# Mutating a minibinder against SepF

The surface covered by our binder lay across a short helical stretch of the target, the neighboring strands and the loops around them. It offered hydrophobic side chains, exposed backbone and scattered charges. The target was the cell division protein SepF from *Marinitenerispora sediminis*, and the binder was a 94-residue helical protein. Every structure and binding outcome here came from computation, with nothing measured.

Target sequence: MSITDAESLNSYHTLSQGDPAIRLTKALRYSPHDYQSAVSEISIRYREGRVISIDLSKMNPHQASRLVDFCSGMAAGSHGWIYRITDHAIIITPQG

Starting binder: SSLEDVRRLKRLLAEAKRLYAKLKKEGKPEDIPDIQRLALTIRVGEVVERFLAEAKAEAGDKMSDEEIAELLREPIDNAIALMTQVIEQVKKNQ

Folding the sequences together gives this model.
């Protein structure tokens, strides 16, 4: 259970199989424009084991909120992690 | 160019460290999340600097600095993107 977004990422680093900082250097960066194509792309890459850094700034706020909810549910259901790095960015990390 | 991106990464890392030190010194509880975001992005930047140093040591004279930067383009780009986003958020919150 994460305490805060940043604290969760740091806890993951100390308890996980992989160094989060190293994993972030290899993250897939993605800047979606709409919800449906984003769900498809993220689902595929997440199931491949990719860490995905998602820039929400090109989405309208309603679609961005829906996408964050989708990613949160996917991470929860698969024992992965989701972190909100900024107002406009999340990182989703599959179980290592 | 990839070498220009290495220089940009170094500038962003210096800025992230400056902001980190400033917020740590000020000690405001509401800044704790930004301090942690800065700490993470500083660590990512330092990992990429380590990758660059290790690649340079391994390559010796066989690769130019530009070729090394191109080899590590993905980690450099990822660090720049993360640092840019975090620095912008931290500055906006101040």
């Amino acid at each position: 259970m994460s305490i805060t977004d940043a604290e969760s990422l740091n806890s993951y680093h100390t308890l996980s199989q992989g160094d989060p900082a190293i994993r972030l250097t290899k993250a897939l960066r993605y800047s979606p424009h709409d919800y449906q194509s984003a769900v498809s792309e993220i689902s595929i890459r997440y199931r491949e084991g990719r860490v995905i850094s998602i820039d929400l700034s090109k989405m309208n706020p309603h679609q961005a909120s829906r996408l964050v909810d989708f990613c949160s549910g996917m991470a929860a259901g698969s024992h992965g992690w989701i972190y909100r790095i900024t107002d406009h960015a999340i990182i989703i990390t599959p179980q290592g | 160019s990839s070498l220009e991106d290495v220089r940009r990464l170094k500038r962003l890392l210096a800025e992230a460290k400056r902001l980190y030190a400033k917020l740590k010194k000020e000690g405001k509880p509401e800044d704790i999340p930004d301090i942690q975001r800065l700490a993470l992005t500083i660590r990512v930047g330092e990992v990429v600097e380590r990758f660059l140093a290790e690649a340079k040591a391994e390559a010796g004279d066989k690769m130019s600095d530009e070729e090394i930067a191109e080899l590590l383009r993905e980690p450099i780009d990822n660090a720049i993107a993360l640092m840019t986003q975090v620095i912008e958020q931290v500055k906006k919150n101040q």

The binder faced SepF with its second and third helices. A script chose the mutations, all in the binder, and we compared each mutant with the working design, the best found up to that point.

## 1. Asp77Tyr and Asn78Thr

We began on helix 3. Binder Asp77 grazed target Arg29, while Asn78 hydrogen-bonded to that arginine and to the backbone of target Thr25 and Ala27.

Predicted binding was reduced. Tyr77 lay against target Arg29 and Thr78 still bonded to it, but the backbone bonds were gone. Threonine was probably unable to reproduce the reach and geometry of the asparagine amide.

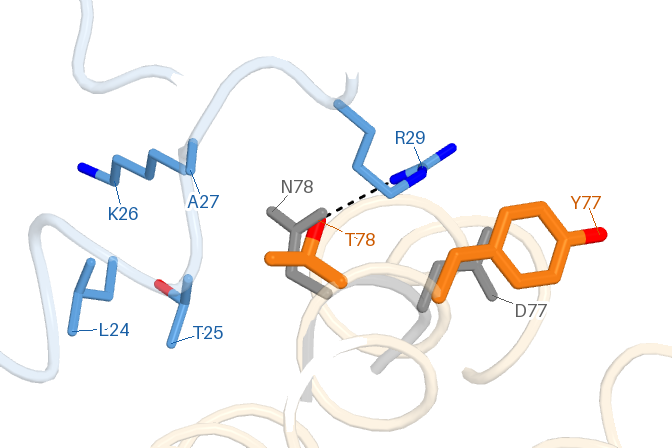
Asn78Thr and Asp77Tyr near target Thr25, Ala27 and Arg29, with old side chains in gray, new ones in orange and target residues in blue. In every panel, a dashed line is a polar contact in that particular model; the description keeps to bonds found in a majority of the models.

## 2. Gln36Ile and Leu40Tyr

On helix 2, binder Gln36 hydrogen-bonded to target Thr4 and touched Glu7, and binder Leu40 rested on target Leu24.

Computed binding went down. Tyr40 spread across target Leu24, Tyr83 and Ile85, but Ile36 lost the glutamine's contacts, and binder Val44 left target Leu24. The larger ring may have gained its contacts at a neighbor's expense.

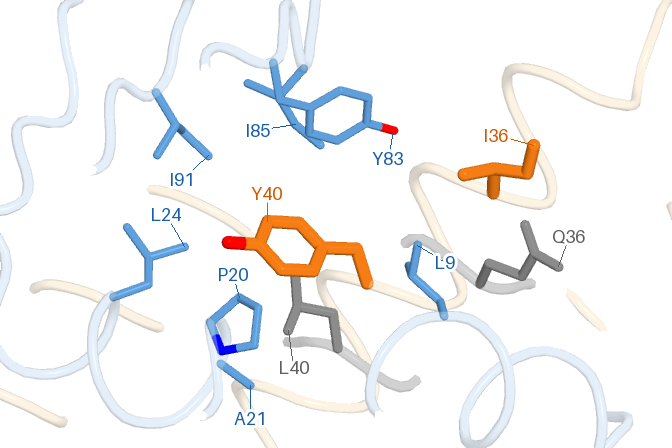
Leu40Tyr and Gln36Ile near target Leu24, Tyr83 and Ile85.

## 3. Pro33Ile, Arg43His and Arg50Tyr

Binder Arg43 formed a salt bridge with target Asp19 and touched Ala21. Binder Arg50 skimmed target Ile22, and Pro33 had no lasting partner.

Predicted binding was sharply reduced, and no reliable complex emerged. Histidine, shorter and mostly uncharged, would struggle to keep the salt bridge, though the other mutations could also have mattered.

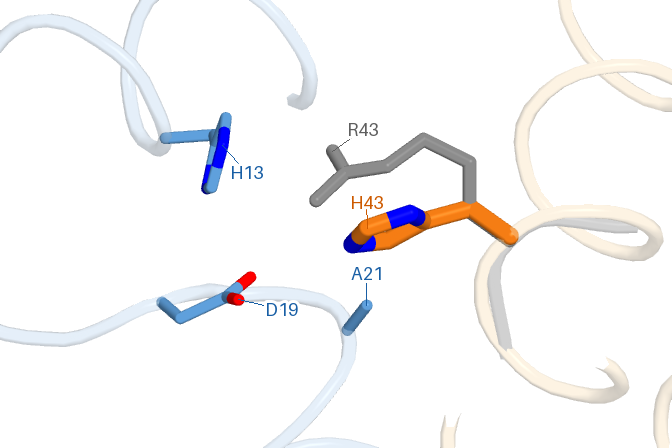
Arg43His, overlaid on the working design's pose, near target Asp19 and Ala21.

## 4. Arg37Thr, Leu40Ala, Asn78Arg and Gln89Tyr

Binder Arg37 hydrogen-bonded to the backbone of target Ile85, and Gln89 to the backbone and side chain of target Asp87. Binder Leu40 covered target Leu24, and Asn78 bonded to target Thr25, Ala27 and Arg29.

The set was predicted to be strongly deleterious. The binder could not be placed with confidence, and with so many attachments altered, no single mutation could be blamed.

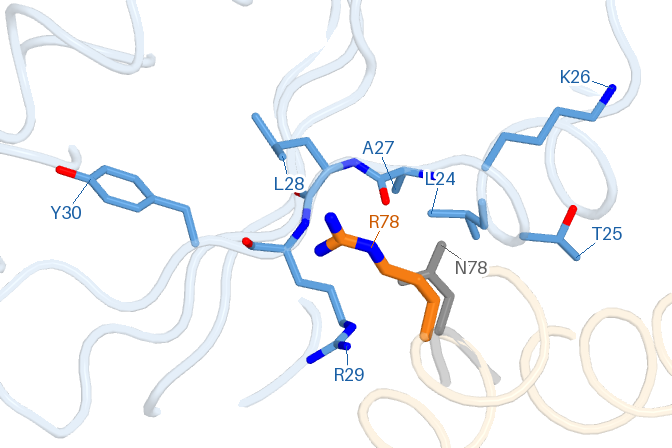
Asn78Arg, overlaid on the working design's pose, near target Thr25, Ala27 and Arg29.

## 5. Thr41Val, Phe51Tyr and Met83Leu

Of these binder residues, only Phe51 had a steady partner, target Thr25.

Predicted binding was improved, and this became the working design. Tyr51 stayed on target Thr25, Val41 brushed target Ile85, and Leu83 made no regular contact. Elsewhere, binder Leu40, Leu82 and Val86 gained contacts with target Tyr83, Leu24 and Ile85, respectively. These conservative changes may together have seated the helices better on the hydrophobic surface.

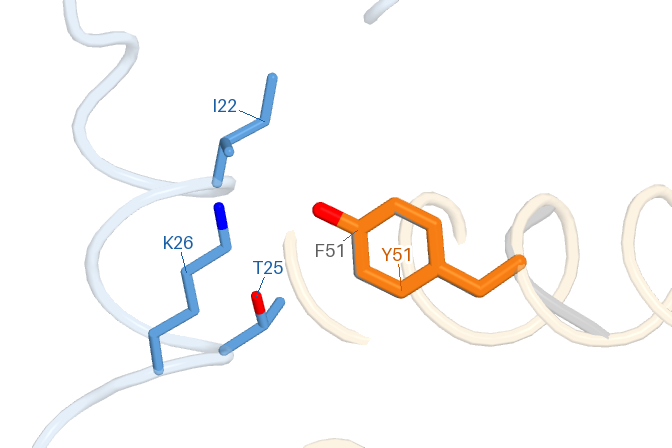
Phe51Tyr, with the old binder overlaid on the new pose, near target Ile22, Thr25 and Lys26.

## 6. Tyr51Arg, Gln85Phe and Gln89Lys

Binder Tyr51 leaned on target Thr25, Gln85 lightly touched target Thr86 and Ala89, and Gln89 bonded to target Asp87.

This mutant was predicted to bind much more weakly. Arg51 only grazed the target, and Lys89 found no steady partner despite its complementary charge. Phe85 lay along target residues 83 to 85, while binder Arg37 lost its backbone bond there, perhaps crowded out by the ring.

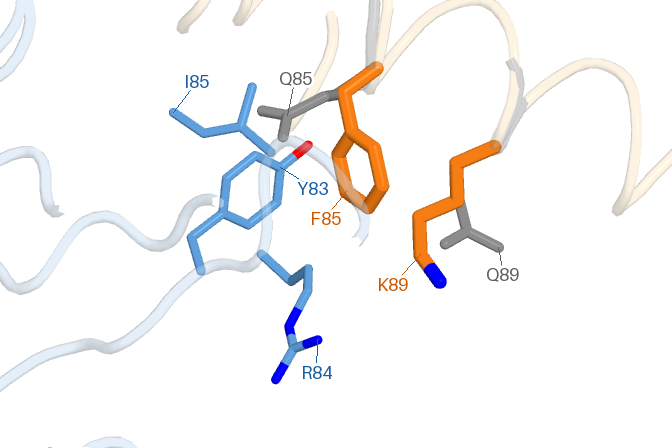
Gln85Phe and Gln89Lys, with the old binder overlaid on the new pose, near target Tyr83, Arg84 and Ile85.

## 7. Arg37Lys, Ala39Gly, Arg43Lys and Asn78Tyr

Binder Arg37 held the backbone of target Ile85, Arg43 paired with target Asp19, and Asn78 bonded around target Thr25. Binder Ala39 had no stable contact.

Computed binding fell steeply, leaving no trustworthy pose. Lysine keeps arginine's charge but lacks its flat hydrogen-bonding head, glycine can weaken a helix, and tyrosine lacks an amide. Any of these could have contributed.

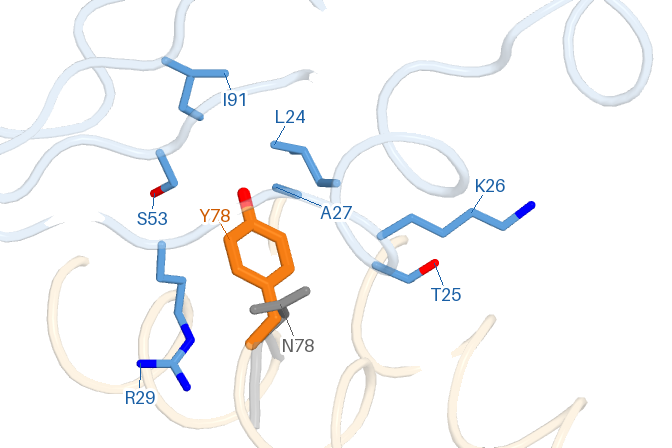
Asn78Tyr, overlaid on the working design's pose, near target Thr25, Ala27, Arg29 and Ser53.

## 8. Lys25Arg and Gln85Met

Binder Lys25, on helix 1, had no steady target contact, and Gln85 just reached target Thr86 and Ala89.

The pair was predicted to be beneficial, and both were carried forward. Arg25 remained out of contact, while Met85 settled against target Thr86 and Ala89. That made methionine the likelier contributor, its flexible nonpolar chain perhaps fitting where the rigid phenylalanine had not.

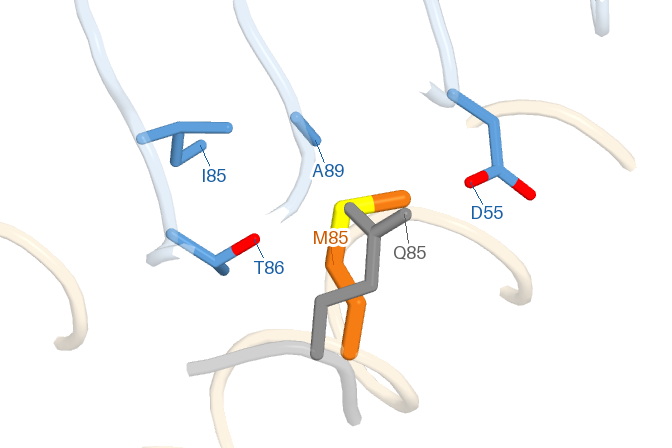
Gln85Met near target Thr86 and Ala89.

## 9. Tyr20Met, Arg37Leu and Leu40Lys

Binder Arg37 bonded to the backbone of target Ile85, and Leu40 covered target Leu24 and Tyr83. Binder Tyr20 had no target partner.

These mutations were expected to hurt badly. The binder shifted, Leu37 only skimmed target Ile85, and neither Lys40 nor Met20 held a contact. Leucine's side chain cannot hydrogen-bond, and lysine's charge probably suited the hydrophobic patch poorly.

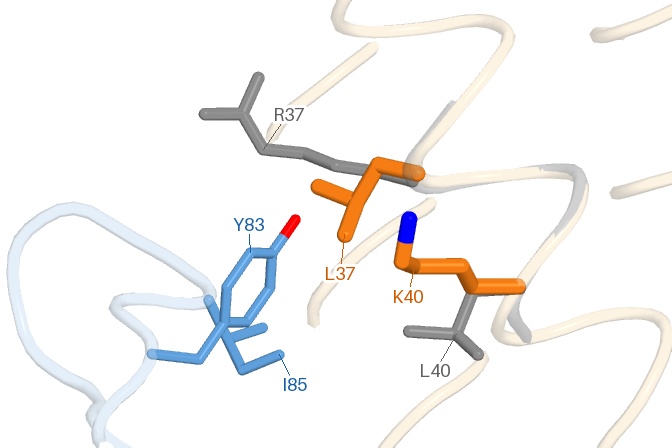
Arg37Leu and Leu40Lys, with the old binder overlaid on the new pose, near target Tyr83 and Ile85.

## 10. Arg37Gln and Leu82Gln

Binder Arg37 gripped the backbone of target Ile85, while Leu82 sat against target Leu24.

Predicted binding was greatly reduced. In a shifted pose, Gln37 touched target Ile85 without bonding to it, and Gln82 bonded to the backbone of target Leu24. That new bond apparently did not repay the loss of the arginine's bond and the leucine's nonpolar contact.

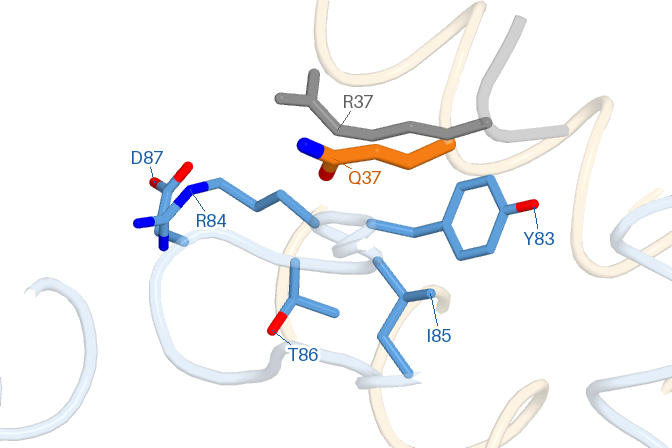
Arg37Gln near target Arg84, Ile85 and Thr86.

## 11. Lys24Arg, Leu40Lys, Tyr51Thr and Asp77Asn

Binder Leu40 lay on target Leu24 and Tyr83, Tyr51 met target Thr25, and Asp77 by now formed a salt bridge with target Arg29. Binder Lys24 made no lasting contact.

Computed binding went far down. The binder moved, taking Thr51 to target Leu15 and leaving Asn77 with little hold on target Arg29. Lys40 retained the leucine's partners, but its charge probably sat poorly among them, and losing the ring at 51 may have added to the cost.

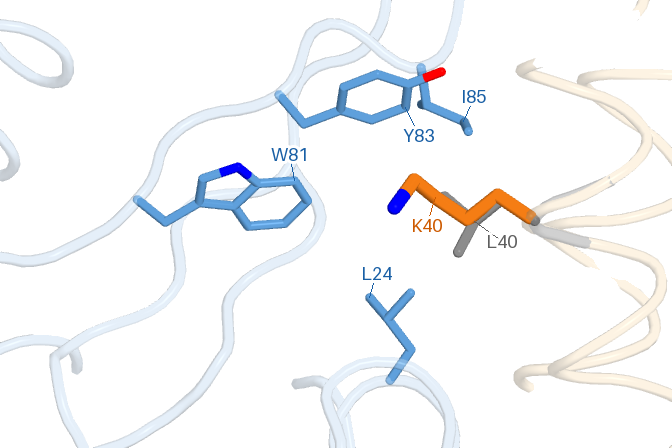
Leu40Lys, with the old binder overlaid on the new pose, near target Leu24, Tyr83 and Ile85.

## 12. Ser2Pro, Ile32His, Leu71Glu and Asp77Ser

Here only binder Asp77 engaged the target, through its salt bridge with Arg29.

The mutant was predicted to bind more tightly and became the working design. Ser77 hydrogen-bonded to target Arg29, while the other new residues stayed out of contact. Binder Ala81 regained target Arg29, and Arg37 nestled against target Ile85. The salt bridge thus seemed dispensable, although the contacts did not reveal which mutation helped.

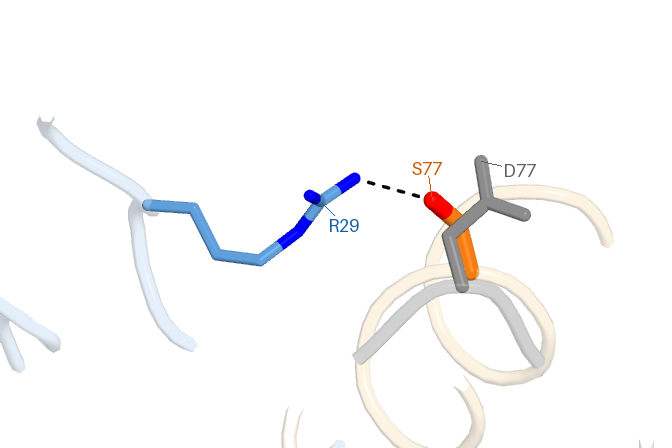
Asp77Ser beside target Arg29.

## 13. Arg37Phe, Val48Gln, Leu82Ile and Lys92Leu

Binder Arg37 bonded to target Ile85, and Lys92 formed a salt bridge with target Asp87. Binder Val48 and Leu82 rested on target Thr25 and Leu24, respectively.

The combination was predicted to be highly deleterious, and it yielded no dependable complex. Nonpolar side chains at 37 and 92 could not supply the former bonds, which plausibly explained part of the loss.

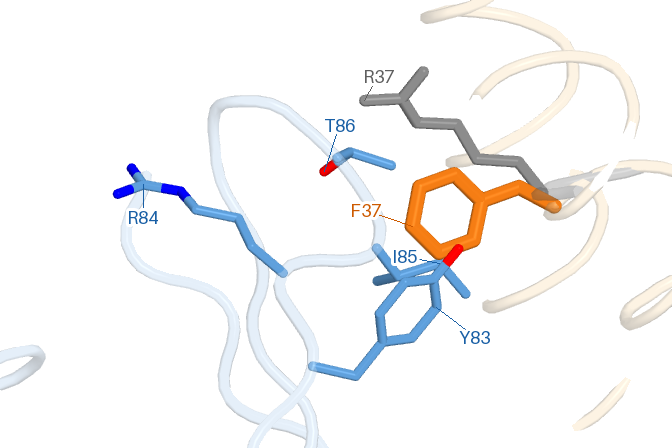
Arg37Phe, overlaid on the working design's pose, near target Tyr83, Arg84 and Ile85.

## 14. Gln36Ile, Leu40Met, Val47Ala and Gln89Ile

Binder Gln36 now touched target Leu9, as did Leu40, which also covered target Leu24 and Tyr83. Binder Val47 met target Ile22 and Thr25, and Gln89 bonded to target Asp87.

Predicted binding dropped sharply. The pose changed, Met40 kept only target Leu24, and the other new side chains made glancing contacts. Thinner hydrophobic coverage and the missing amide at 89 probably both counted.

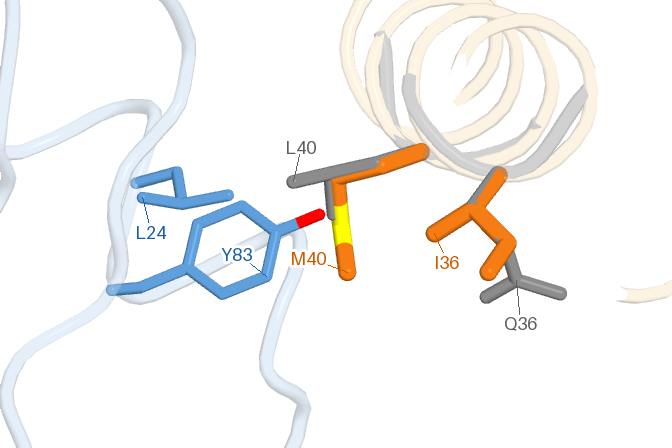
Leu40Met and Gln36Ile, with the old binder overlaid on the new pose, near target Leu24 and Tyr83.

## 15. Gln36His, Arg43Ser, Val47Gly and Pro75Val

Binder Gln36 touched target Leu9, and Arg43 paired with target Asp19. Binder Val47 covered target Ile22 and Thr25, and Pro75 also met that threonine.

The changes were expected to hurt considerably. As the binder shifted, Val75 kept target Thr25, but His36 lost contact, and Ser43 and Gly47 hardly reached target Ala21. Without the salt bridge and the valine at 47, helix 2 probably had too little grip.

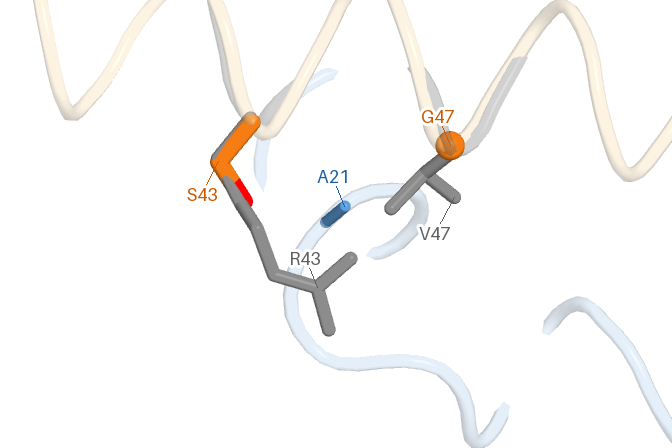
Val47Gly and Arg43Ser, with the old binder overlaid on the new pose, near target Ala21.

## 16. Asn78Tyr and Ala81Gln

Binder Asn78 bonded to target Arg29 and the backbone of target Thr25 and Ala27, while Ala81 lay against that arginine.

Much weaker binding was predicted. Tyr78 touched a broader area and hydrogen-bonded to target Ser53, and Gln81 bonded to target Arg29. The backbone bonds had vanished, however, as with threonine, suggesting that extra contact could not replace the amide's precise fit.

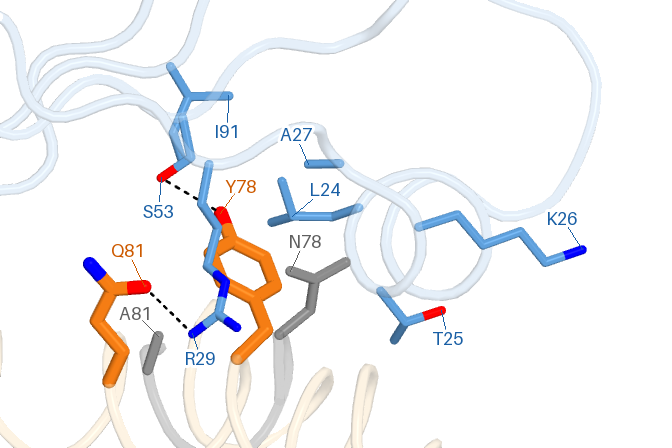
Asn78Tyr and Ala81Gln near target Thr25, Ala27, Arg29 and Ser53.

## What SepF wanted from a binder

The best design was mutant 12, which also carried the mutations of mutants 5 and 8. It was predicted to bind far more tightly than the starting binder, with a confidently modelled interface.

Final binder: SPLEDVRRLKRLLAEAKRLYAKLKREGKPEDHPDIQRLALVIRVGEVVERYLAEAKAEAGDKMSDEEIAEELREPISNAIALLTMVIEQVKKNQ

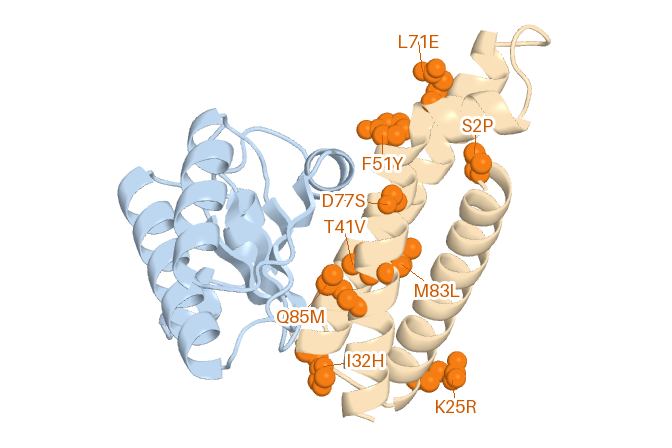
The final complex, with the target in pale blue, the binder in pale orange and side chains that differ from the start as orange spheres.

Mutations always came in groups, so lessons about single positions remained inferences. The predictions favored keeping the binder's polar anchors: Asn78 for the backbone of target Thr25 and Ala27, Arg37 for the backbone of target Ile85, Arg43 for target Asp19, and Gln89, supported by Lys92, for target Asp87.

Between these anchors, they favored medium-sized nonpolar side chains: binder Leu40, Val44 and Leu82 around target Leu24, and Val47 and Val48 by target Thr25, with an aromatic ring at binder position 51. Flexible Met85 suited target Thr86 and Ala89, and small Ser77 and Ala81 sufficed beside target Arg29.

They disfavored charge at binder position 40, shrinking Val47, bulky rings at 40, 78 or 85, and trading an anchor's hydrogen bonds for a broader contact.